The target is an acetoacetate decarboxylase family protein from Nocardioides. Its binding site is a largely hydrophobic surface formed by β-strands, a short helical segment and the adjoining loops.

Target sequence: MAFPSPPWHLRGHLWGSLFRAEPPGERAGVFAVAFVEYRPGGTLDYSELLVARRADEGGLALRVRDLWVDSETSREGGRALWDLPKEMATFTHAPGGLGLVDRTFWSAADGGGQPLATAEFLDTSALALRGPLRGSTRQPTLAAGTRVATVQGSARGLPALAHWSFDARGPLGWLAGRHPFLSFRLRDFAVTFE

The binder is a 126-residue nanobody with the starting sequence: EVQLVESGGGLVQPGGSLRLSCAASGRTSSLNVMAWYRQAPGKGRELVAGITGFGSTKYADSVKGRFTISRDNAKNTLYLQMNSLRPEDTAVYYCAAPLLYADPSGSGYFGIEYYWGQGTLVTVSS

A model of the two together, with the target as the first chain:
Amino acid sequence: MAFPSPPWHLRGHLWGSLFRAEPPGERAGVFAVAFVEYRPGGTLDYSELLVARRADEGGLALRVRDLWVDSETSREGGRALWDLPKEMATFTHAPGGLGLVDRTFWSAADGGGQPLATAEFLDTSALALRGPLRGSTRQPTLAAGTRVATVQGSARGLPALAHWSFDARGPLGWLAGRHPFLSFRLRDFAVTFE
Amino acid sequence: EVQLVESGGGLVQPGGSLRLSCAASGRTSSLNVMAWYRQAPGKGRELVAGITGFGSTKYADSVKGRFTISRDNAKNTLYLQMNSLRPEDTAVYYCAAPLLYADPSGSGYFGIEYYWGQGTLVTVSS
């Protein structure tokens, strides 16, 4: 399958939370978990569930641990270009609220129908000012190297309230029963991923 | 507990202006988002404009450029200046203050509750 050459120019919305947790076979730490909607008008449009941690103690780069998408083009491109561990999933995304306070529901299941996660968010990001957004990912490669990707752009971000459920029998079962200590919404992000 | 009282509604001709006020009292020390909503006969309430304590605003598309929301934090008062009024602006206008809360048990559950004023009628008619 063909996929777009980098850089990817992506726009959309992100609903994220930070958890203290310990996955099987890994050190305990802080994990970011987010639902992302990439909207039409960018390089690709699709939905995403992301799980990441800091790549190392002294840096701000992230290592993506798990990544599910509902676009095969995104899956193949992300794997080939940036060594991102994308797998296929299906998503339900239900926006709501009274125009000022958004109330958003998300759920995801993997390709076999195994539930992954659900989340509900409350936020007022409709009132957020636009600010800069930067980041990078560092992914190990098979040749013991490291693949680096950068993210640059902007978003309208504010803190949010969030509630998550993770299916205990699924690949995110190590998060089951845990609650985030910080949650946030990035509205109308516009980023370049390269 | 917060109490919201609107004033300033009335009858005005198309093209006219009105200024609505909302006095907030009670436990106003929690700096909150405040907003104006409106409800025309037979319709649900819709957002007109919202504002933060730091002055960031949002407007419904139908009122952009004609209405201005503002607040006076010292007086705990919210305003809506409505210019170039049209018959479709006819509605009961409500002051609102959303309260976002989290379950104190630390369970991660949360909710939202709105404090509402009683409403003030705006009629735009020849």
């Amino acid at each position: 399958m063909a996929f777009p050459s980098p850089p990817w120019h992506l726009r959309g919305h992100l609903w994220g939370s930070l958890f203290r947790a310990e996955p099987p076979g890994e050190r305990a730490g802080v994990f970011a978990v987010a639902f992302v909607e990439y909207r039409p008008g960018g390089t690709l449009d699709y939905s995403e569930l992301l799980v990441a941690r800091r790549a190392d103690e002294g840096g701000l780069a992230l290592r993506v641990r798990d990544l599910w998408v509902d676009s095969e083009t995104s899956r193949e491109g992300g794997r080939a270009l940036w060594d991102l561990p994308k797998e296929m999933a299906t998503f339900t995304h239900a926006p709501g609220g009274l125009g000022l306070v958004d109330r958003t529901f998300w759920s995801a299941a993997d390709g076999g129908g195994q539930p992954l996660a659900t989340a509900e968010f409350l936020d007022t990001s409709a009132l957020a000012l636009r600010g800069p957004l930067r980041g990078s990912t560092r992914q190990p490669t098979l040749a013991a190297g490291t693949r680096v990707a950068t993210v640059q752009g902007s978003a309208r971000g504010l803190p949010a309230l969030a509630h998550w459920s993770f299916d205990a029998r699924g690949p995110l079962g190590w998060l089951a029963g845990r609650h985030p200590f910080l949650s946030f919404r990035l509205r109308d992000f516009a980023v370049t991923f390269e | 507990e917060v109490q919201l009282v609107e004033s300033g509604g009335g009858l005005v001709q198309p093209g006219g202006s009105l200024r609505l006020s909302c006095a907030a009292s009670g436990r106003t020390s929690s700096l909150n988002v405040m907003a104006w909503y409106r409800q025309a006969p037979g319709k649900g309430r819709e957002l007109v404009a919202g504002i933060t304590g730091f002055g960031s605003t949002k407007y419904a598309d139908s009122v952009k450029g004609r209405f201005t929301i503002s607040r006076d934090n010292a007086k705990n008062t919210l305003y809506l200046q409505m210019n170039s009024l049209r018959p479709e602006d006819t509605a009961v206008y409500y002051c609102a203050a959303p309260l976002l809360y989290a379950d104190p048990s630390g369970s991660g559950y949360f909710g939202i509750e709105y404090y509402w004023g009683q409403g003030t009628l705006v009629t735009v008619s020849s």

Numbering is sequential along each chain and follows no antibody scheme. On the target, the strands contribute Arg103, Glu120 to Asp123, Leu158 and Leu161 to His163, the helix Ala126 and Leu127, and the loops Gly99 to Val101, Thr124, Ala128 and Leu129. All structures, and all gains, losses and neutral effects, are computed rather than measured. Each round mutates the working design, the best so far, which is replaced only when a variant improves on it.

Round 1 makes F110Y in CDR3, where Phe110 lies against target residues Glu120 to Leu122 and Leu161 to His163. Carrying F110Y, the nanobody is predicted to be a weaker binder than the starting design. It cannot be placed reliably, but the added hydroxyl may be costly to bury against these strands.

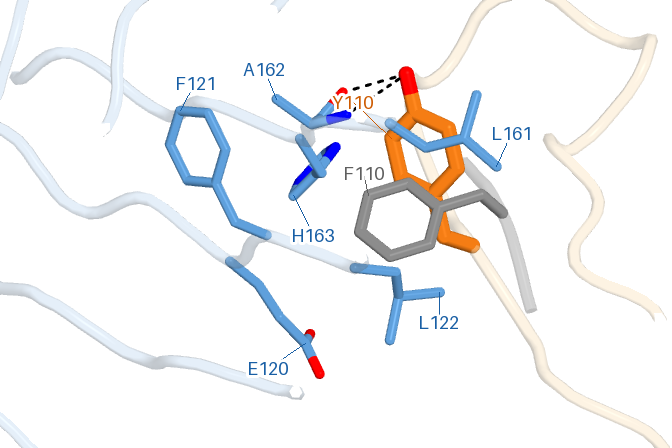
F110Y is shown with the old side chain in gray, the new in orange, and target residues Glu120 to Leu122 and Leu161 to His163 in blue. Dashes in these pictures mark polar contacts in a single prediction; only those that persist from model to model count as bonds in the text.

Round 2 pairs L100K with Y109R in CDR3, where binder Leu100 contacts target Leu122 and binder Tyr109 contacts target His163. Their predicted effect is to weaken binding. No dependable structure results; positive charges probably suit this leucine-rich surface poorly, though either mutation could be responsible.

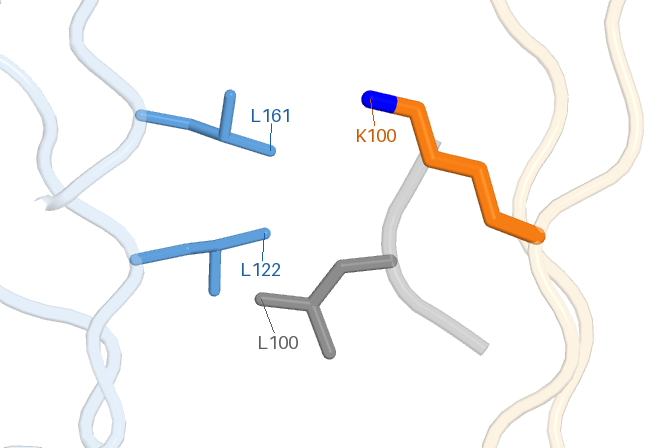
L100K is overlaid on the earlier design's pose beside target Leu122 and Leu161.

Round 3 introduces G111A at a CDR3 glycine that grazes target Leu122. Following G111A, the modelled complex is less stable. Its geometry is uncertain, but the loop may need glycine's flexibility or lack room for a methyl group.

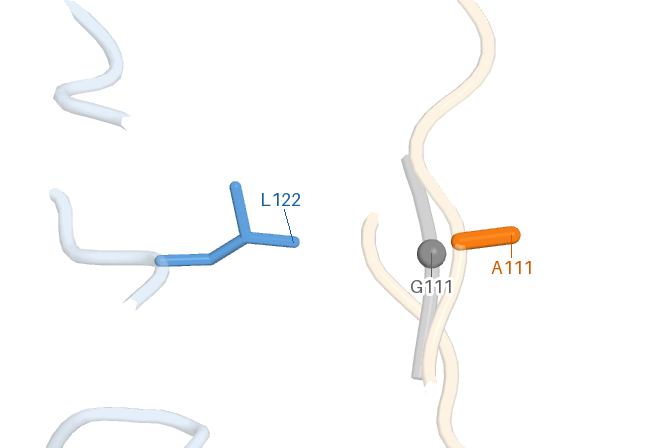
G111A is shown beside target Leu122.

Round 4 combines K58W, G106T and F110K. In CDR2, Lys58 hydrogen-bonds to the target Gly99 backbone and contacts target Ala126; in CDR3, Gly106 brushes target His179 and Phe110 covers the strands. The predicted outcome, relative to the working design, is a loss. The variant has no reliable pose. A charge in place of the buried phenyl ring is a plausible cause, although it is not tested alone.

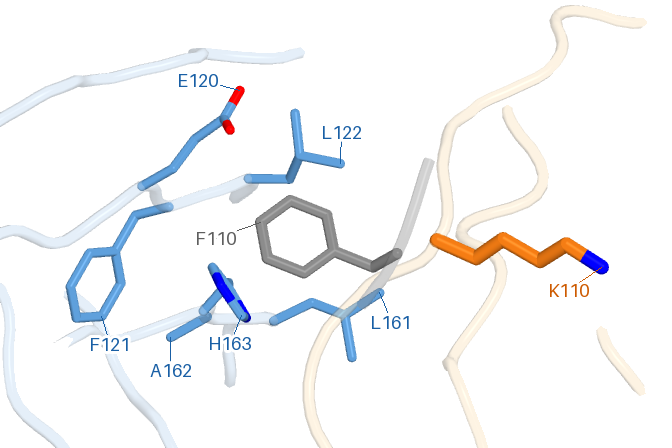
F110K is shown with target Glu120 to Leu122 and Leu161 to His163.

Round 5 makes S56G in CDR2, where Ser56 lightly touches target Leu127 and Leu129. Benchmarked against the working design, the variant ranks far higher for predicted binding, and S56G is carried forward. Gly56 keeps the same marginal contacts. Binder Val33 gains target Thr124, while binder Tyr37 loses its packing and hydrogen bond with target Leu98, and binder Lys58 leaves target Ala126. These contacts do not readily explain the gain; glycine may ease the CDR2 turn.

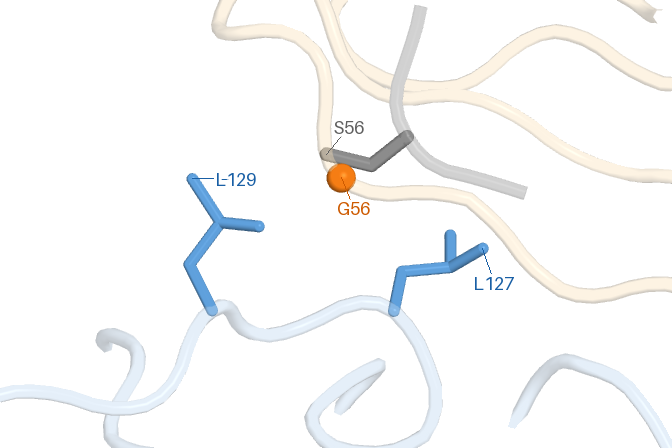
S56G is shown near target Leu127 and Leu129.

Round 6 combines G50Y, Y101F and G106R. Binder Gly50 grazes target Leu100 and Leu127, binder Tyr101 grazes target Leu161, and the binder's Gly106 backbone now hydrogen-bonds to target His179. The expected result is a large loss in affinity. No clear binding mode emerges, and one possibility is that tyrosine overfills the space above position 50.

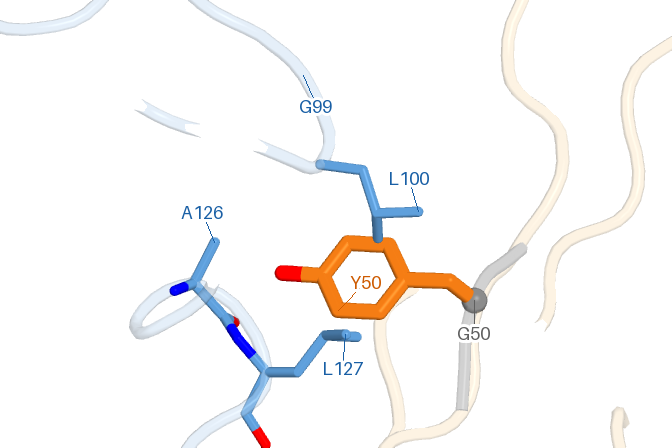
G50Y is overlaid on the earlier design's pose with target Gly99, Leu100, Ala126 and Leu127.

Round 7 introduces V33F, I112W and Y114I. Val33 in CDR1 sits against target Leu100, Thr124 and Leu127, while in CDR3 Ile112 contacts target Val101 and Tyr114 just reaches it. With these mutations, the nanobody is predicted to bind far more weakly than the working design. Its contacts cannot be assigned, but large aromatic rings at two already packed positions may hold the surfaces apart.

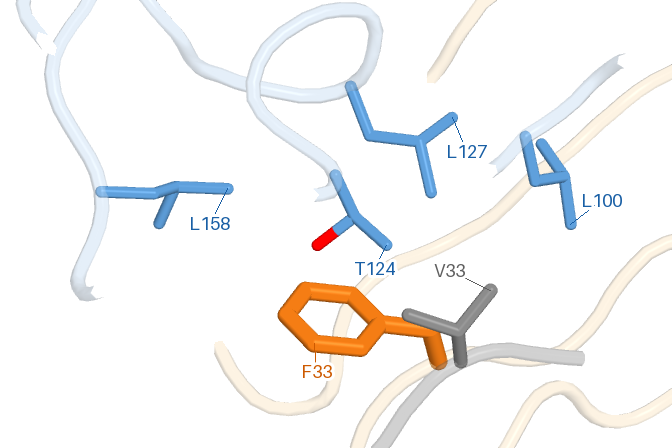
V33F is shown among target Leu100, Thr124, Leu127 and Leu158.

Round 8 makes Y101V in CDR3, where Tyr101 has only glancing contact with target Leu161. What Y101V does to predicted binding is weaken it. The valine touches Leu161 just as lightly, so the contacts offer no explanation; the ring may help support the loop.

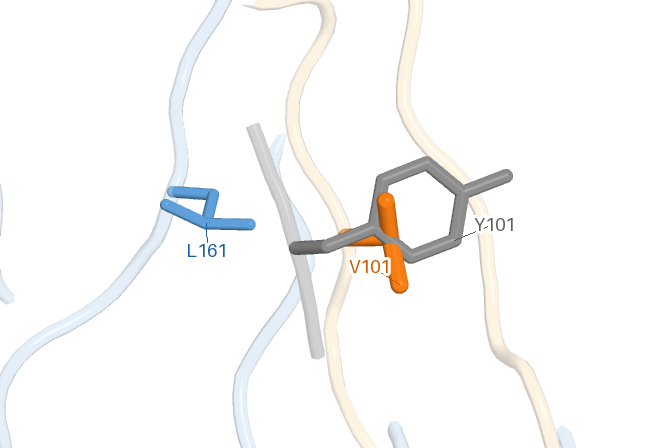
Y101V is shown beside target Leu161.

Round 9 combines G50Y, K58T and G111E. Binder Gly50 lies near target Leu100 and Leu127, binder Lys58 bonds to the target Gly99 backbone, and binder Gly111 skims target Arg103 and Leu122. Following these mutations, the complex is computed to be far less stable. Its arrangement is unresolved. Crowding at either glycine site, or loss of the lysine's reach, could account for this.

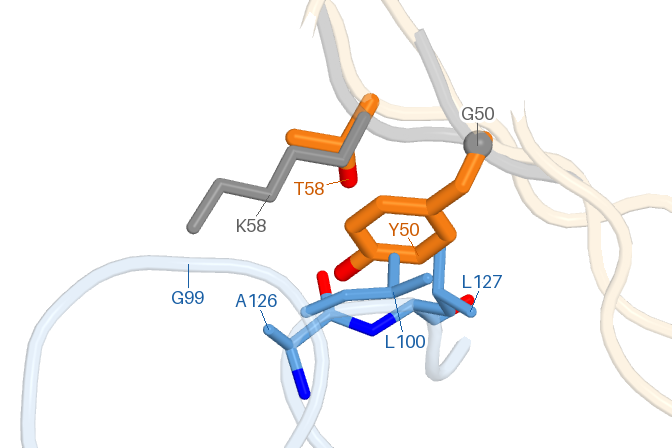
G50Y and K58T are overlaid on the earlier design's pose with target Gly99, Leu100, Ala126 and Leu127.

Round 10 introduces S107I at a CDR3 serine that brushes target His163 and His179. With the working design as the point of comparison, the predicted binding outcome is a loss. Ile107 does pack against target His179, so added contact is not enough. A branched hydrophobic residue may fit this stretch of loop less well than a small polar one.

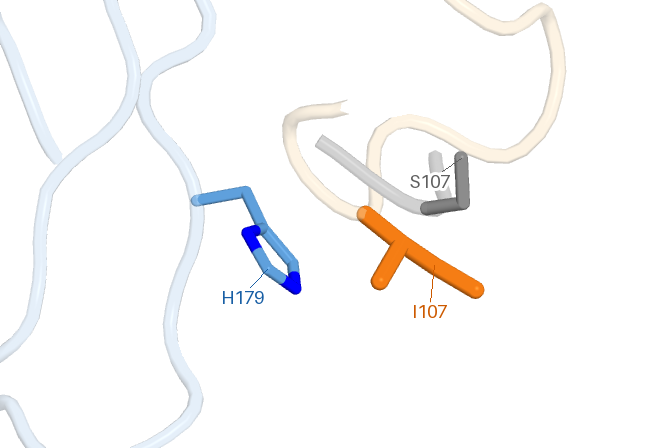
S107I is shown beside target His179.

Round 11 combines A35I, K58Y and G106Y. Ala35 in CDR1 just reaches target Leu100, while binder Lys58 and Gly106 hydrogen-bond to target Gly99 and His179, respectively. Set against the working design, the variant ranks far lower for predicted binding. Without a trustworthy pose, crowding at position 35 and disrupted hydrogen bonds both remain possible causes.

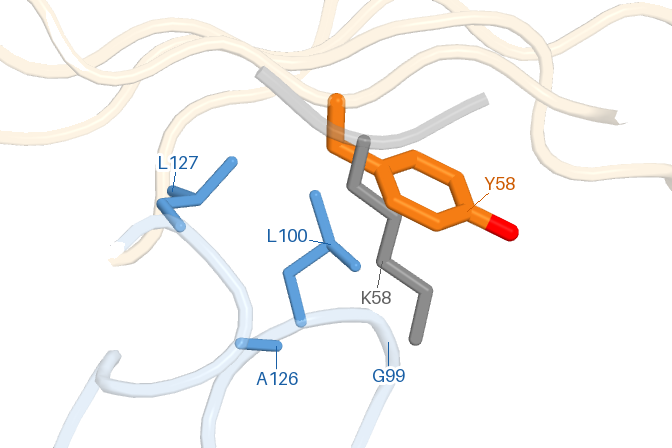
K58Y is shown with target Gly99, Leu100, Ala126 and Leu127.

Round 12 makes A35V alone, at the same alanine next to target Leu100. The computed estimate is a large loss in affinity. The binder's placement is again uncertain. Together with round 11, this suggests that position 35 has no room for a β-branched side chain.

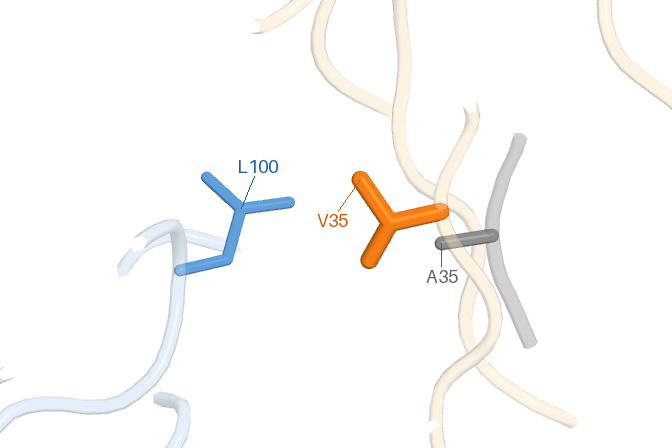
A35V is shown beside target Leu100.

Round 13 introduces G108S in CDR3, where Gly108 grazes target His163. Carrying G108S, the nanobody is predicted to bind about as well as the working design, which is retained. Ser108 makes no persistent target contact. The binder's Ser105 backbone gains a hydrogen bond to target His179 and framework Leu47 loses contact with target Gly99, changes that may offset each other.

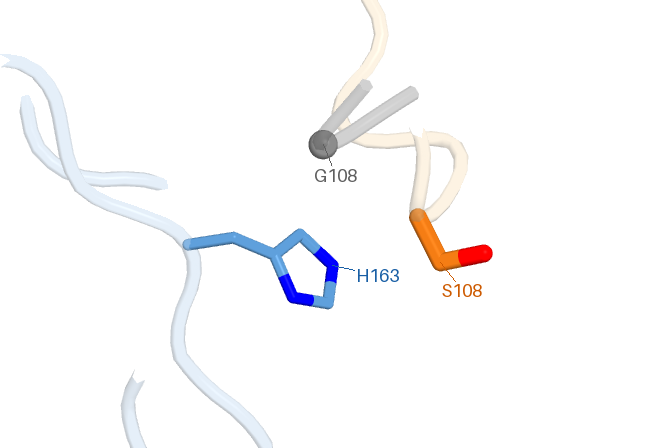
G108S is shown near target His163, with the old binder overlaid on the new pose.

Round 14 combines F54N, G56S and G106T. Binder Phe54 skims target Leu129, binder Gly56 skims target Leu127 and Leu129, and the binder's Gly106 backbone bonds to target His179. Their modelled effect is to weaken binding greatly. No reliable complex is obtained. Restoring Ser56 reverses round 5 and probably contributes, though the other mutations may too.

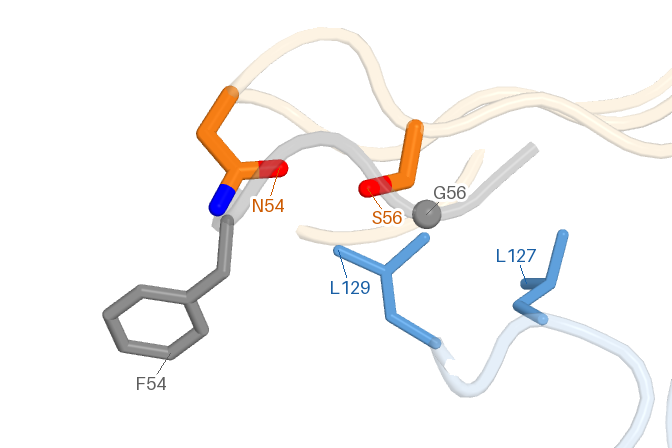
G56S and F54N are shown near target Leu127 and Leu129.

Round 15 pairs N32F with F110L. Asn32 in CDR1 has no lasting target contact, whereas binder Phe110 covers target Glu120 to Leu122 and Leu161 to His163. Following these mutations, the modelled complex is far more stable, and both enter the working design. Phe32 reaches target Leu158, while Leu110 keeps the strand contacts and adds a backbone hydrogen bond to target Arg103. Binder Val33 loses target Leu127. The new hydrophobic contact, a closer seating of CDR3, or both may explain the gain.

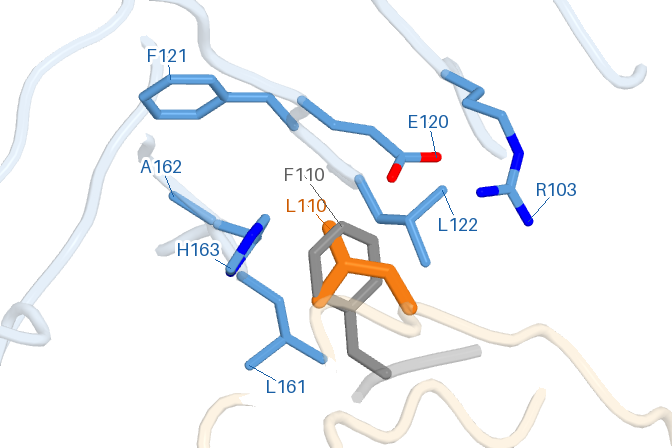
F110L is shown with target Arg103, Glu120 to Leu122 and Leu161 to His163.

Round 16 combines T52N, G106Y and I112V. Thr52 in CDR2 rests on target Leu127, binder Gly106 now only brushes target His163 and His179, and binder Ile112 contacts target Val101 and Leu122. The predicted outcome against the working design is a gain, and all three are kept.

Asn52 still contacts target Leu127 and also hydrogen-bonds to its backbone. Tyr106 has no steady partner, and Val112 only grazes target Val101, Arg103 and Leu122. Binder Val33 regains target Leu127, binder Phe54 replaces Phe32 on target Leu158, and binder Leu100 exchanges target Leu161 for Asp123. The new hydrogen bond is a plausible contributor, but its effect is not isolated.

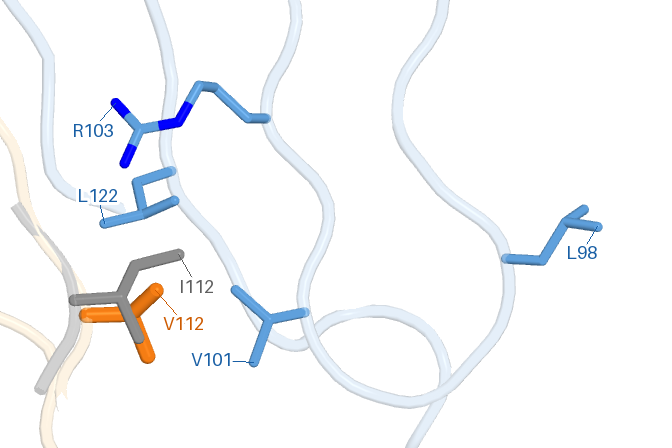
I112V is shown with target Leu98, Val101, Arg103 and Leu122.

Round 17 combines G56Q, K58Y and L100I. Binder Gly56 lies near target Leu127 and Leu129, binder Lys58 rests on target Gly99, and binder Leu100 contacts target Val101 and Leu122 to Thr124. Benchmarked against the working design, the variant ranks far lower for predicted binding. Gln56 and Tyr58 make only glancing contacts, and Ile100 trades target Asp123 and Thr124 for Leu161. The binder also loses the Asn52 hydrogen bond and the packing of Val33 on target Thr124 and Phe54 on target Leu158. The mutations together appear to unseat neighbouring parts of the interface.

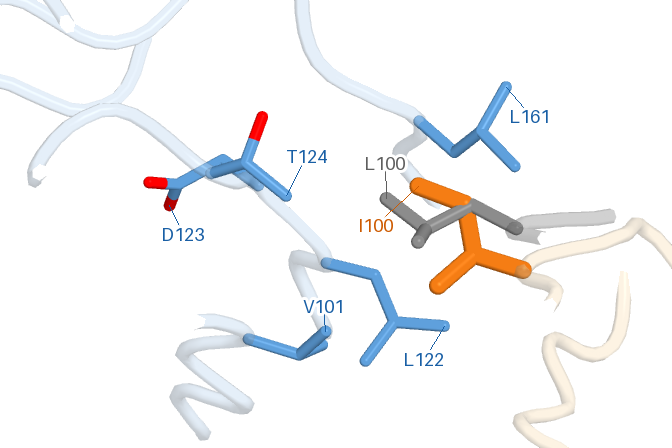
L100I is shown with target Val101, Leu122, Asp123, Thr124 and Leu161.

The best design overall is that of round 16, which carries N32F, T52N, S56G, G106Y, F110L and I112V. It is predicted to bind far better than the start, and its interface is modelled with confidence.

Final sequence: EVQLVESGGGLVQPGGSLRLSCAASGRTSSLFVMAWYRQAPGKGRELVAGINGFGGTKYADSVKGRFTISRDNAKNTLYLQMNSLRPEDTAVYYCAAPLLYADPSYSGYLGVEYYWGQGTLVTVSS

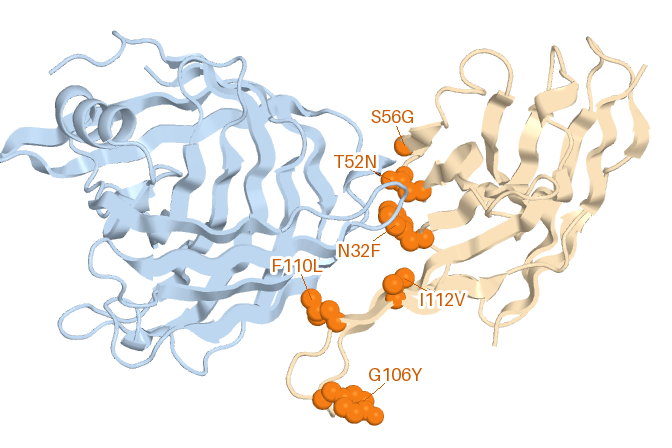
The final complex is shown with the target in pale blue, the binder in pale orange and side chains that differ from the start as orange spheres.

Against this target, the predictions favor moderately sized hydrophobic side chains supported by hydrogen bonds involving the backbone. In CDR3, Leu110 covers the target strands around Leu122 and Leu161 and bonds to target Arg103, while binder Pro98 and Leu100 meet target Val101, with the leucine extending to target Leu122 through Thr124. Binder Val33 and Asn52 hold target Leu127, the asparagine supplying an amide to its backbone. Binder Leu47 and Lys58 meet the target loop at Gly99, and a binder phenylalanine, at 32 or 54, covers target Leu158 in the two best designs.

The predictions also favor small residues at several binder positions: glycine at 56 and 111, alanine at 35, serine over isoleucine at 107, and probably glycine at 50. Single mutations argue against tyrosine at 110 and valine at 101. With less certainty, because the evidence comes from combined mutations, positive charge at 100 or 110, a bulky ring at 33 and replacement of Lys58 are also best avoided.